The starting design is a nanobody set against CopZ, a copper chaperone from Micrococcales. It sits on the target's strands, gripping them with its three CDR loops and some framework.

Target: MTTVTTLNVTGMTCGHCASAVTSELKALDDVQDVSVELHAGGTSRVAVVSKLPLTEAPLRDAVDEAGYAVESVEVLENAVAAESSAQAPARQATHTLPIVEK

Starting design: QVQLVESGGGLVQPGGRLRLSCAASGFTSPPLVMQWYRQSPGTERELVAAIFSGSGRIDYGDSVKGRFTISRDNAKTTVYLEMNSLKPEDTATYYCSAITFYGPYWGRGTQVTVSS

The predicted pose of the binder on its target:
């Protein structure tokens, strides 16, 4: 349903760097969104959000085109499958919430 | 500890409106995507709406387009679902979901019942 590909990128130092990486990644097919968590002087995280899993090579090429290096790639597929961190055990609806009248 | 708390559900008449809220807390970094899903008994969980942090892109499920609006308060990482022109078919448990670098998180859900 939703796939997040995390690119761990070195060499980014400022917002212009983040914008350049974002622009190159957004130009790729099937990319829904890109978010950058900038860590100047270290390894920054770039999240590429898509419906389907993406091929790693175009992602690395896009970051390289922006002038930076991908240190590693991590993929989180099928958000529902990551139960150890996400799923609430009791999913029952309750009707104790306030009733709203028009 | 990460929490997503939905509120604003209730009983409403057909044609009515409700606003759901999802308060996110305990995140070490802002969520990448905030989503609303819904599920009726005997059905699969259905995407209702999504809002993406990077571009602000918004997606809606086909059955709610034009009637529902997702929005967020960036300062509080709170996400809203404004539901207008409600139909009995919208009756479901509505779940908030947040997708982060570390995986998805889900709220416990809030019940919306549309009945005359």
């Amino acid at each position: 349903m939703t796939t997040v590909t995390t690119l761990n990128v070195t060499g980014m130092t400022c917002g212009h760097c983040a914008s350049a990486v974002t622009s190159e990644l957004k130009a790729l097919d099937d990319v829904q969104d890109v978010s950058v968590e900038l860590h100047a002087g270290g390894t920054s995280r770039v999240a590429v959000v898509s419906k389907l899993p993406l091929t790693e090579a175009p992602l690395r090429d896009a970051v390289d085109e922006a002038g930076y290096a991908v240190e590693s790639v991590e993929v989180l597929e099928n958000a529902v499958a990551a139960e150890s961190s996400a799923q609430a055990p009791a999913r029952q609806a309750t009707h104790t919430l306030p009733i709203v009248e028009k | 500890q990460v929490q997503l708390v939905e509120s604003g559900g209730g009983l409403v008449q057909p044609g009515g409106r409700l606003r759901l809220s999802c308060a996110a807390s305990g995140f070490t970094s802002p969520p990448l995507v905030m989503q609303w899903y819904r599920q009726s008994p005997g059905t699969e969980r259905e995407l209702v709406a999504a809002i993406f942090s990077g571009s602000g892109r918004i997606d809606y499920g086909d059955s709610v387009k034009g009637r529902f609006t997702i929005s967020r308060d960036n300062a509080k990482t709170t996400v809203y679902l404004e539901m207008n022109s409600l139909k009995p078919e919208d009756t479901a448990t509505y779940y908030c979901s947040a997708i982060t670098f570390y995986g998805p998180y889900w709220g416990r859900g809030t019940q919306v019942t549309v009945s005359s």

Numbering runs sequentially along each chain, with no antibody scheme. All structures and binding outcomes here are computed, and none has been checked by experiment.

In CDR1, Leu32 rests on the target's Val4 and Ala47, Val33 meets its Val49, and Gln35 hydrogen-bonds to its Thr2. In CDR2, Phe52 covers the target's Gln32, Asp33 and Val49, while Gly54 and Ser55 hydrogen-bond to that aspartate. In CDR3, Phe101 and Tyr102 lie against the target's Arg45. Each round mutates the working design, the best binder so far, and is judged against it.

Round 1 tries Leu32Phe/Ser55Lys/Gly103Trp, which seems, by prediction, to bind much less strongly than the working design. The variant has no reliable pose, so only the old contacts offer clues. Lysine could pair with the target's Asp33, but it gives up serine's short hydrogen-bonding hydroxyl, and the two new rings may crowd the interface.

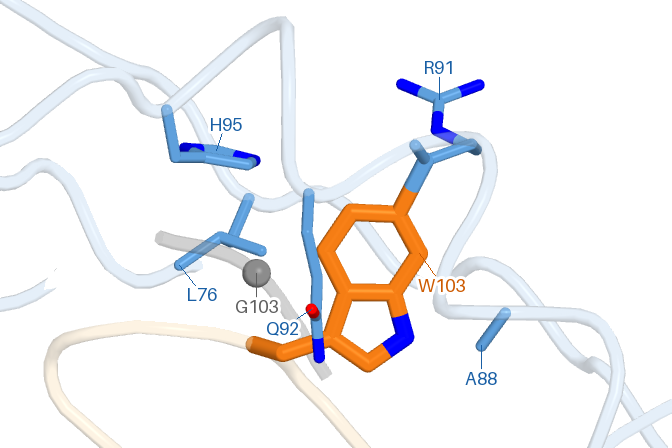
Gly103Trp near target Leu76, Ala88 and Arg91, with the old side chain gray, the new one orange and target residues blue. Each close-up shows one of several predicted models, with close polar atoms joined by dashes; the text follows the consensus of the predictions, so the two can differ.

Round 2 brings Val33Met/Phe52Gly/Tyr102Ser, which on this prediction would weaken binding. Its placement is uncertain. It strips away the rings that covered the target's Val49 and Arg45, a plausible cost.

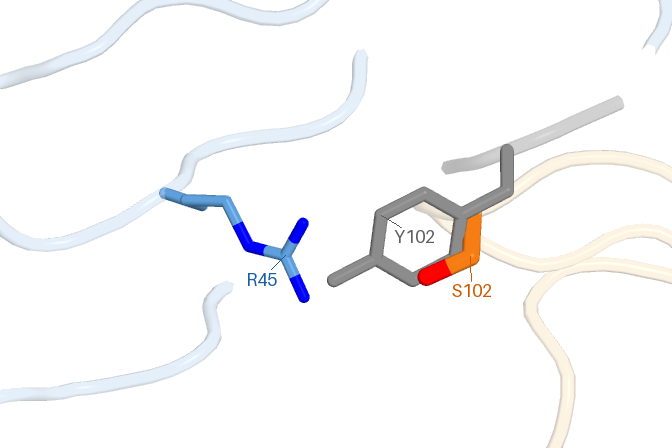
Tyr102Ser beside target Arg45.

In round 3, Leu32Gln/Gly103Phe/Pro104Leu probably binds worse, according to the model. No clear pose emerges. Positions 103 and 104 only grazed the target, whereas Leu32 lay on its Val4 and Ala47, nonpolar neighbors that may suit glutamine poorly.

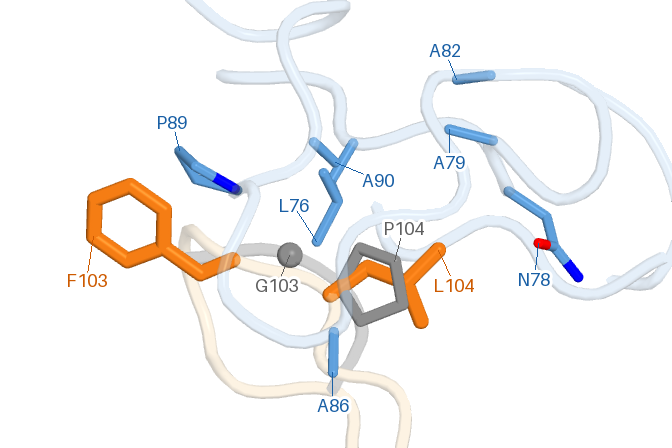
Pro104Leu and Gly103Phe near target Leu76, Asn78 and Ala79.

Round 4 tests Gln35Met/Arg57Lys/Tyr102Trp/Gly103Val, and predicted binding is badly impaired. The variant cannot be placed confidently. Methionine cannot replace Gln35's hydrogen bond to the target's Thr2, and tryptophan lacks Tyr102's hydroxyl, but any of the four could be responsible.

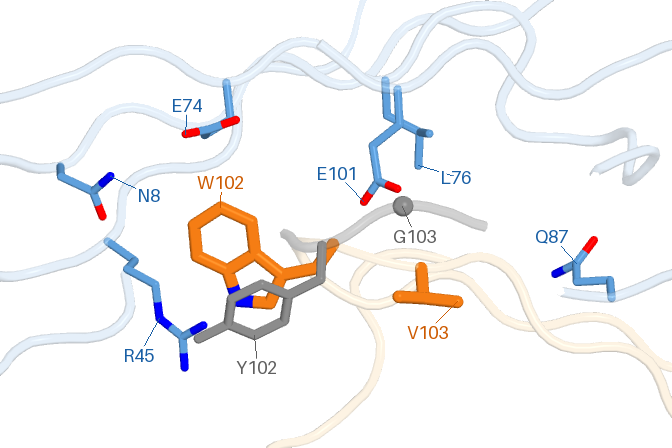
Tyr102Trp and Gly103Val near target Asn8, Arg45 and Leu76.

Round 5's Phe52Val/Gly54Thr/Ser55Arg appears in the model to bind less strongly. Again the pose is unresolved. Valine covers less surface than phenylalanine, and the other changes may disturb the turn that holds the target's Asp33.

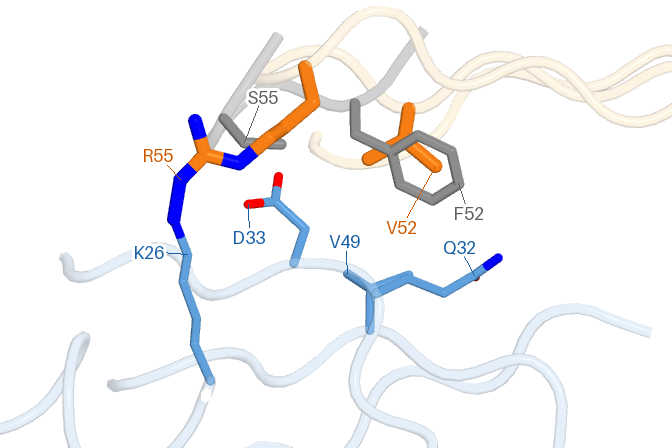
Ser55Arg and Phe52Val near target Gln32, Asp33 and Val49.

Round 6 makes Phe52Trp/Tyr105Trp, which is predicted to leave binding far weaker. There is no trustworthy pose. Tyr105 only brushed the target's Ala86, so suspicion falls on position 52, where a larger ring may not fit.

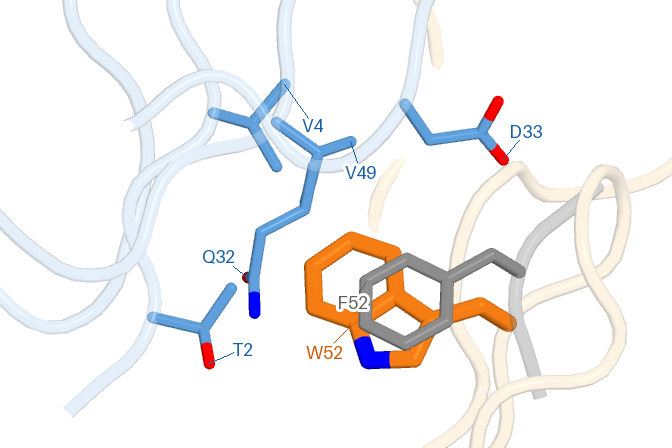
Phe52Trp near target Gln32, Asp33 and Val49.

In round 7, Ser53Gly/Gly54Ala is expected to bind better. Position 53 stays peripheral, while Ala54 keeps the backbone hydrogen bond to the target's Asp33 and trades the one to Ser35 for packing. The pose shifts, costing Val33 its contact, but the binder's Gln35 and Tyr37 gain hydrogen bonds to the target's Asn78 and Thr2 backbone, respectively. The benefit may come from this reseating, and both mutations carry forward.

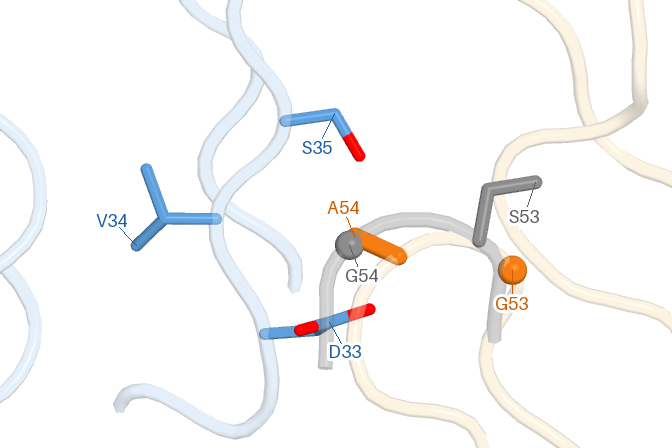
Gly54Ala and Ser53Gly beside target Asp33, Val34 and Ser35.

Round 8 adds Arg57Gly/Ile99Phe/Pro104Gly, and modelled binding improves. Position 57 loses an already faint contact. Ile99 touched the target's Thr2, Val4 and Asn78, whereas Phe99 lies on Val4 and Leu76, a natural match for a nonpolar ring. Gly104 gives up proline's packing and skims the target's Glu77 and Ala79. As the binder shifts, hydrogen bonds to the target's Asn78 go and Phe101 spreads onto its Ser35 and Val46. All three mutations stay, with the credit undivided.

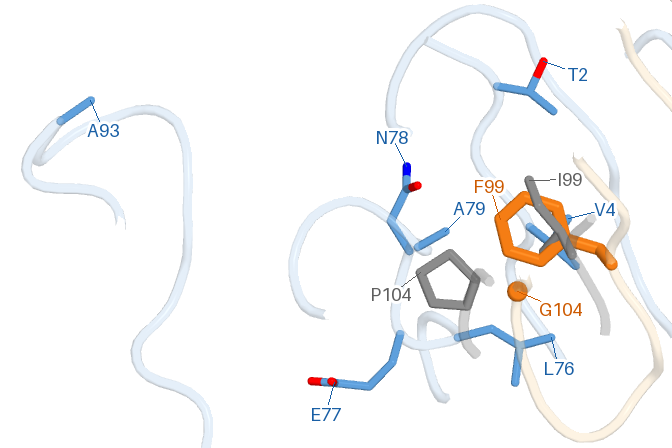
Ile99Phe and Pro104Gly near target Val4, Leu76, Glu77 and Ala79.

Round 9 tries Gly53Ser/Gly104Pro, which looks likely, on the computed result, to bind less strongly. Position 53 still just grazes the target's Asp33. Pro104 packs against the target's Asn78 and the pose moves, perhaps because proline restricts a backbone that glycine left free.

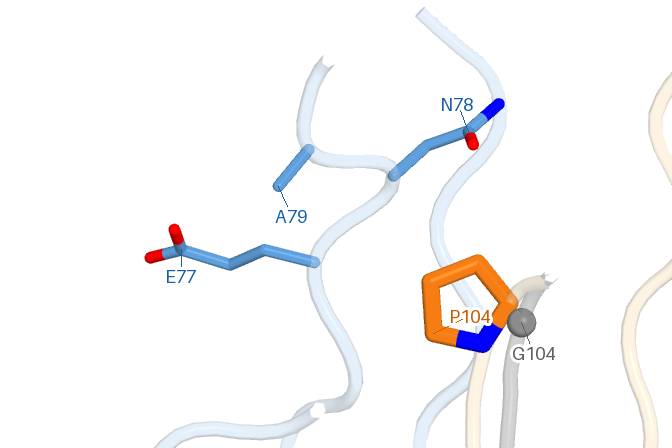
Gly104Pro near target Glu77, Asn78 and Ala79, with the old binder overlaid on the new pose.

Round 10's Leu32Phe/Val33Thr/Phe101Ala/Tyr105Trp would, by prediction, make binding much weaker. No dependable pose is found. Phe101 spanned the target's Ser35, Glu37, Arg45, Val46 and Ala47, far more than alanine could cover, making that change the leading suspect.

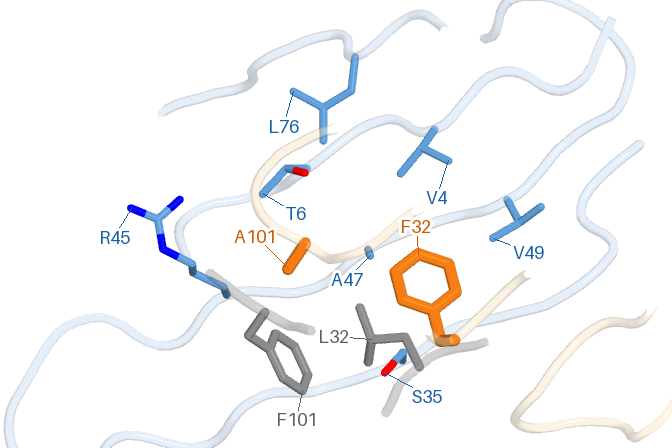
Phe101Ala and Leu32Phe near target Val4, Ser35, Arg45 and Ala47.

In round 11, Leu32Glu/Phe52Glu/Gly104Leu probably binds far worse, as modelled. Its position is unclear, but the chemistry looks unfavorable: carboxylates replace nonpolar groups at the target's Ala47 and Val49, one of them beside the negatively charged Asp33.

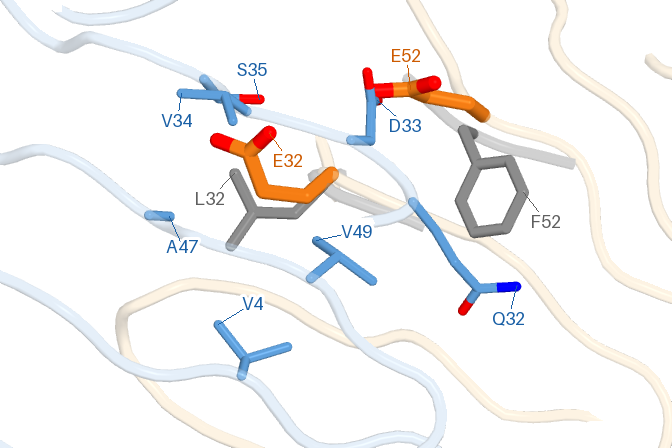
Leu32Glu and Phe52Glu near target Asp33, Ala47 and Val49, with the variant overlaid on the earlier pose.

Round 12 tests Ala54Asn/Thr100Tyr/Gly103Val, and predicted binding is severely impaired. Asn54 actually adds a hydrogen bond to the target's Val34 backbone, while Tyr100 and Val103 make only glancing contact. However, the pose shifts and Tyr37 loses its hydrogen bonds to the target's Thr2. Local gains may not repay a lost anchor.

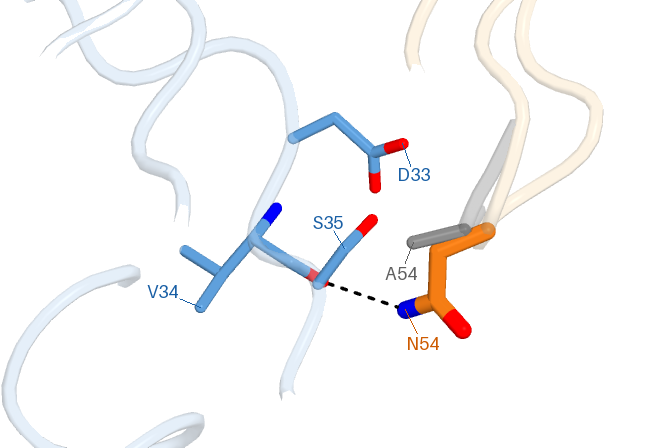
Ala54Asn beside target Asp33, Val34 and Ser35, with the old binder overlaid on the new pose.

Round 13's Ile58Thr/Gly103Ala/Gly104Pro seems, in the prediction, to bind less strongly. Position 58 stays off the target and 103 barely reaches it. Pro104 again meets the target's Asn78, and Ala54 loses its packing while Phe101 and Tyr102 each gain contact. These small trades do not clearly explain the result.

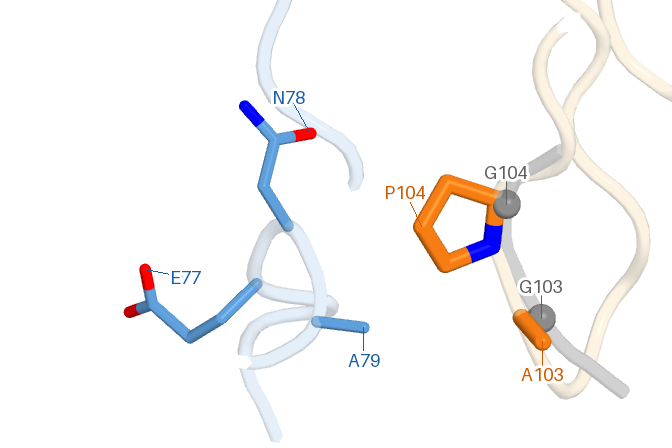
Gly104Pro and Gly103Ala near target Glu77, Asn78 and Ala79, with the old binder overlaid on the new pose.

Round 14 makes Pro31Ile/Gly53Ser/Thr100Asp/Gly103Met, which on this prediction would strengthen binding. The new side chains do little directly: Ile31 has no steady contact, Ser53 and Asp100 remain marginal, and Met103 brushes the target's Leu76, Glu77 and Ala79. But the pose shifts. Leu32 and Ala54 lose packing, the binder's first three residues meet the target's Ala82, and Gly104 now forms backbone hydrogen bonds with its Glu77 and Ala79. This hold on the target's tail plausibly explains the gain, and all four mutations are kept.

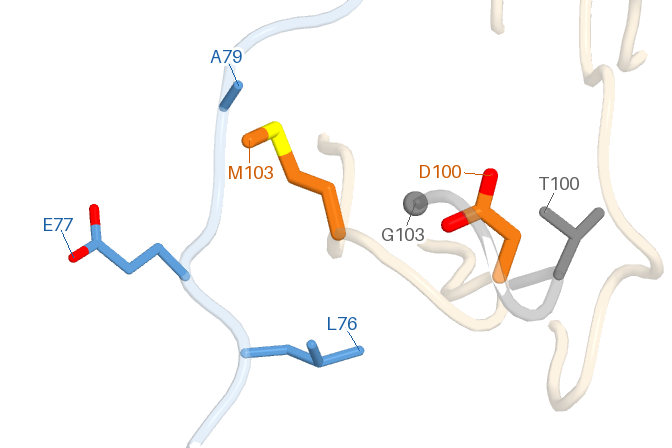
Gly103Met and Thr100Asp near target Leu76, Glu77 and Ala79.

In round 15, Ile58Thr/Met103Ala/Gly104Pro is expected to bind worse. Thr58 makes no steady contact, and Ala103 grazes only the target's Leu76. Pro104, which has no backbone NH to donate, replaces glycine's hydrogen bonds with packing on the target's Asn78. Leu32 regains its contact, but the grip on the target's Ala82 disappears.

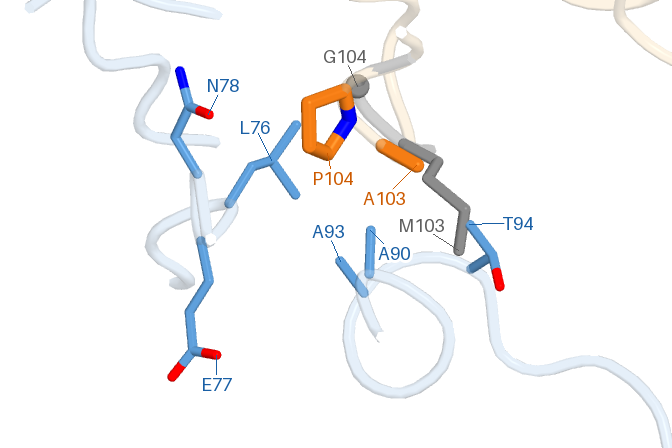
Gly104Pro and Met103Ala near target Leu76, Glu77 and Asn78, with the old binder overlaid on the new pose.

Round 16 tries Ile58Thr/Met103Gly/Gly104Pro, and computed binding is impaired. Despite a new hydrogen bond from Tyr37 to the target's Asn78, the same backbone pairing and Ala82 contacts vanish. Every variant that restores Pro104 fares worse, which points to proline, though it is never tested alone.

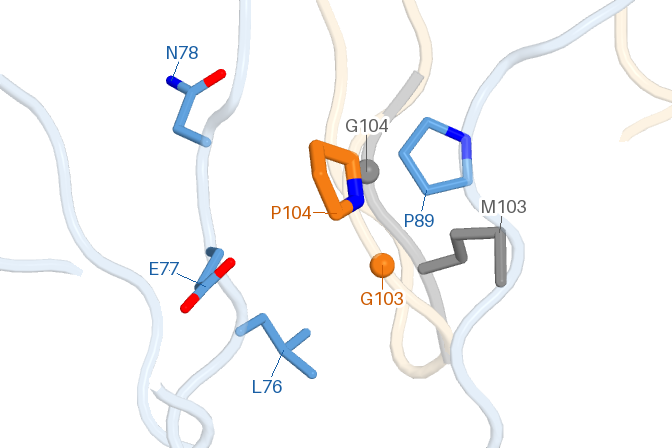
Gly104Pro and Met103Gly near target Leu76, Glu77 and Asn78, with the old binder overlaid on the new pose.

The best design overall comes from round 14. It carries Pro31Ile/Gly54Ala/Arg57Gly/Ile99Phe/Thr100Asp/Gly103Met/Pro104Gly, with position 53 back to serine. Its interface is modelled with confidence, and it is predicted to bind far better than the start.

Final design: QVQLVESGGGLVQPGGRLRLSCAASGFTSPILVMQWYRQSPGTERELVAAIFSASGGIDYGDSVKGRFTISRDNAKTTVYLEMNSLKPEDTATYYCSAFDFYMGYWGRGTQVTVSS

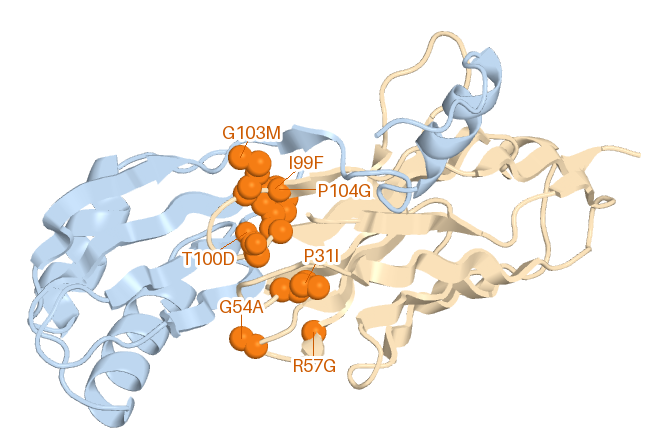
The whole final complex, with the target pale blue, the binder pale orange and side chains that differ from the start as orange spheres.

For this target, the predictions favor aromatic cover on the strands: Phe52 over the target's Gln32, Asp33 and Val49, Phe99 on its Val4 and Leu76, and Phe101 and Tyr102 around its Glu37 and Arg45. They favor small residues, Ala54 and Ser55, hydrogen-bonding to the target's Asp33, and polar ones, Gln35 and Tyr37, holding its Thr2. Along the target's tail, from Glu77 to Glu83, they favor backbone pairing through the binder's Val2, Gly104 and Trp106, plus a salt bridge from Arg108.

Since the mutations come in groups, the cautions are inferences. The predictions lean against proline at binder position 104, replacing Leu32 or Phe52, shrinking Phe101 or Tyr102, and putting long, positively charged side chains at 55.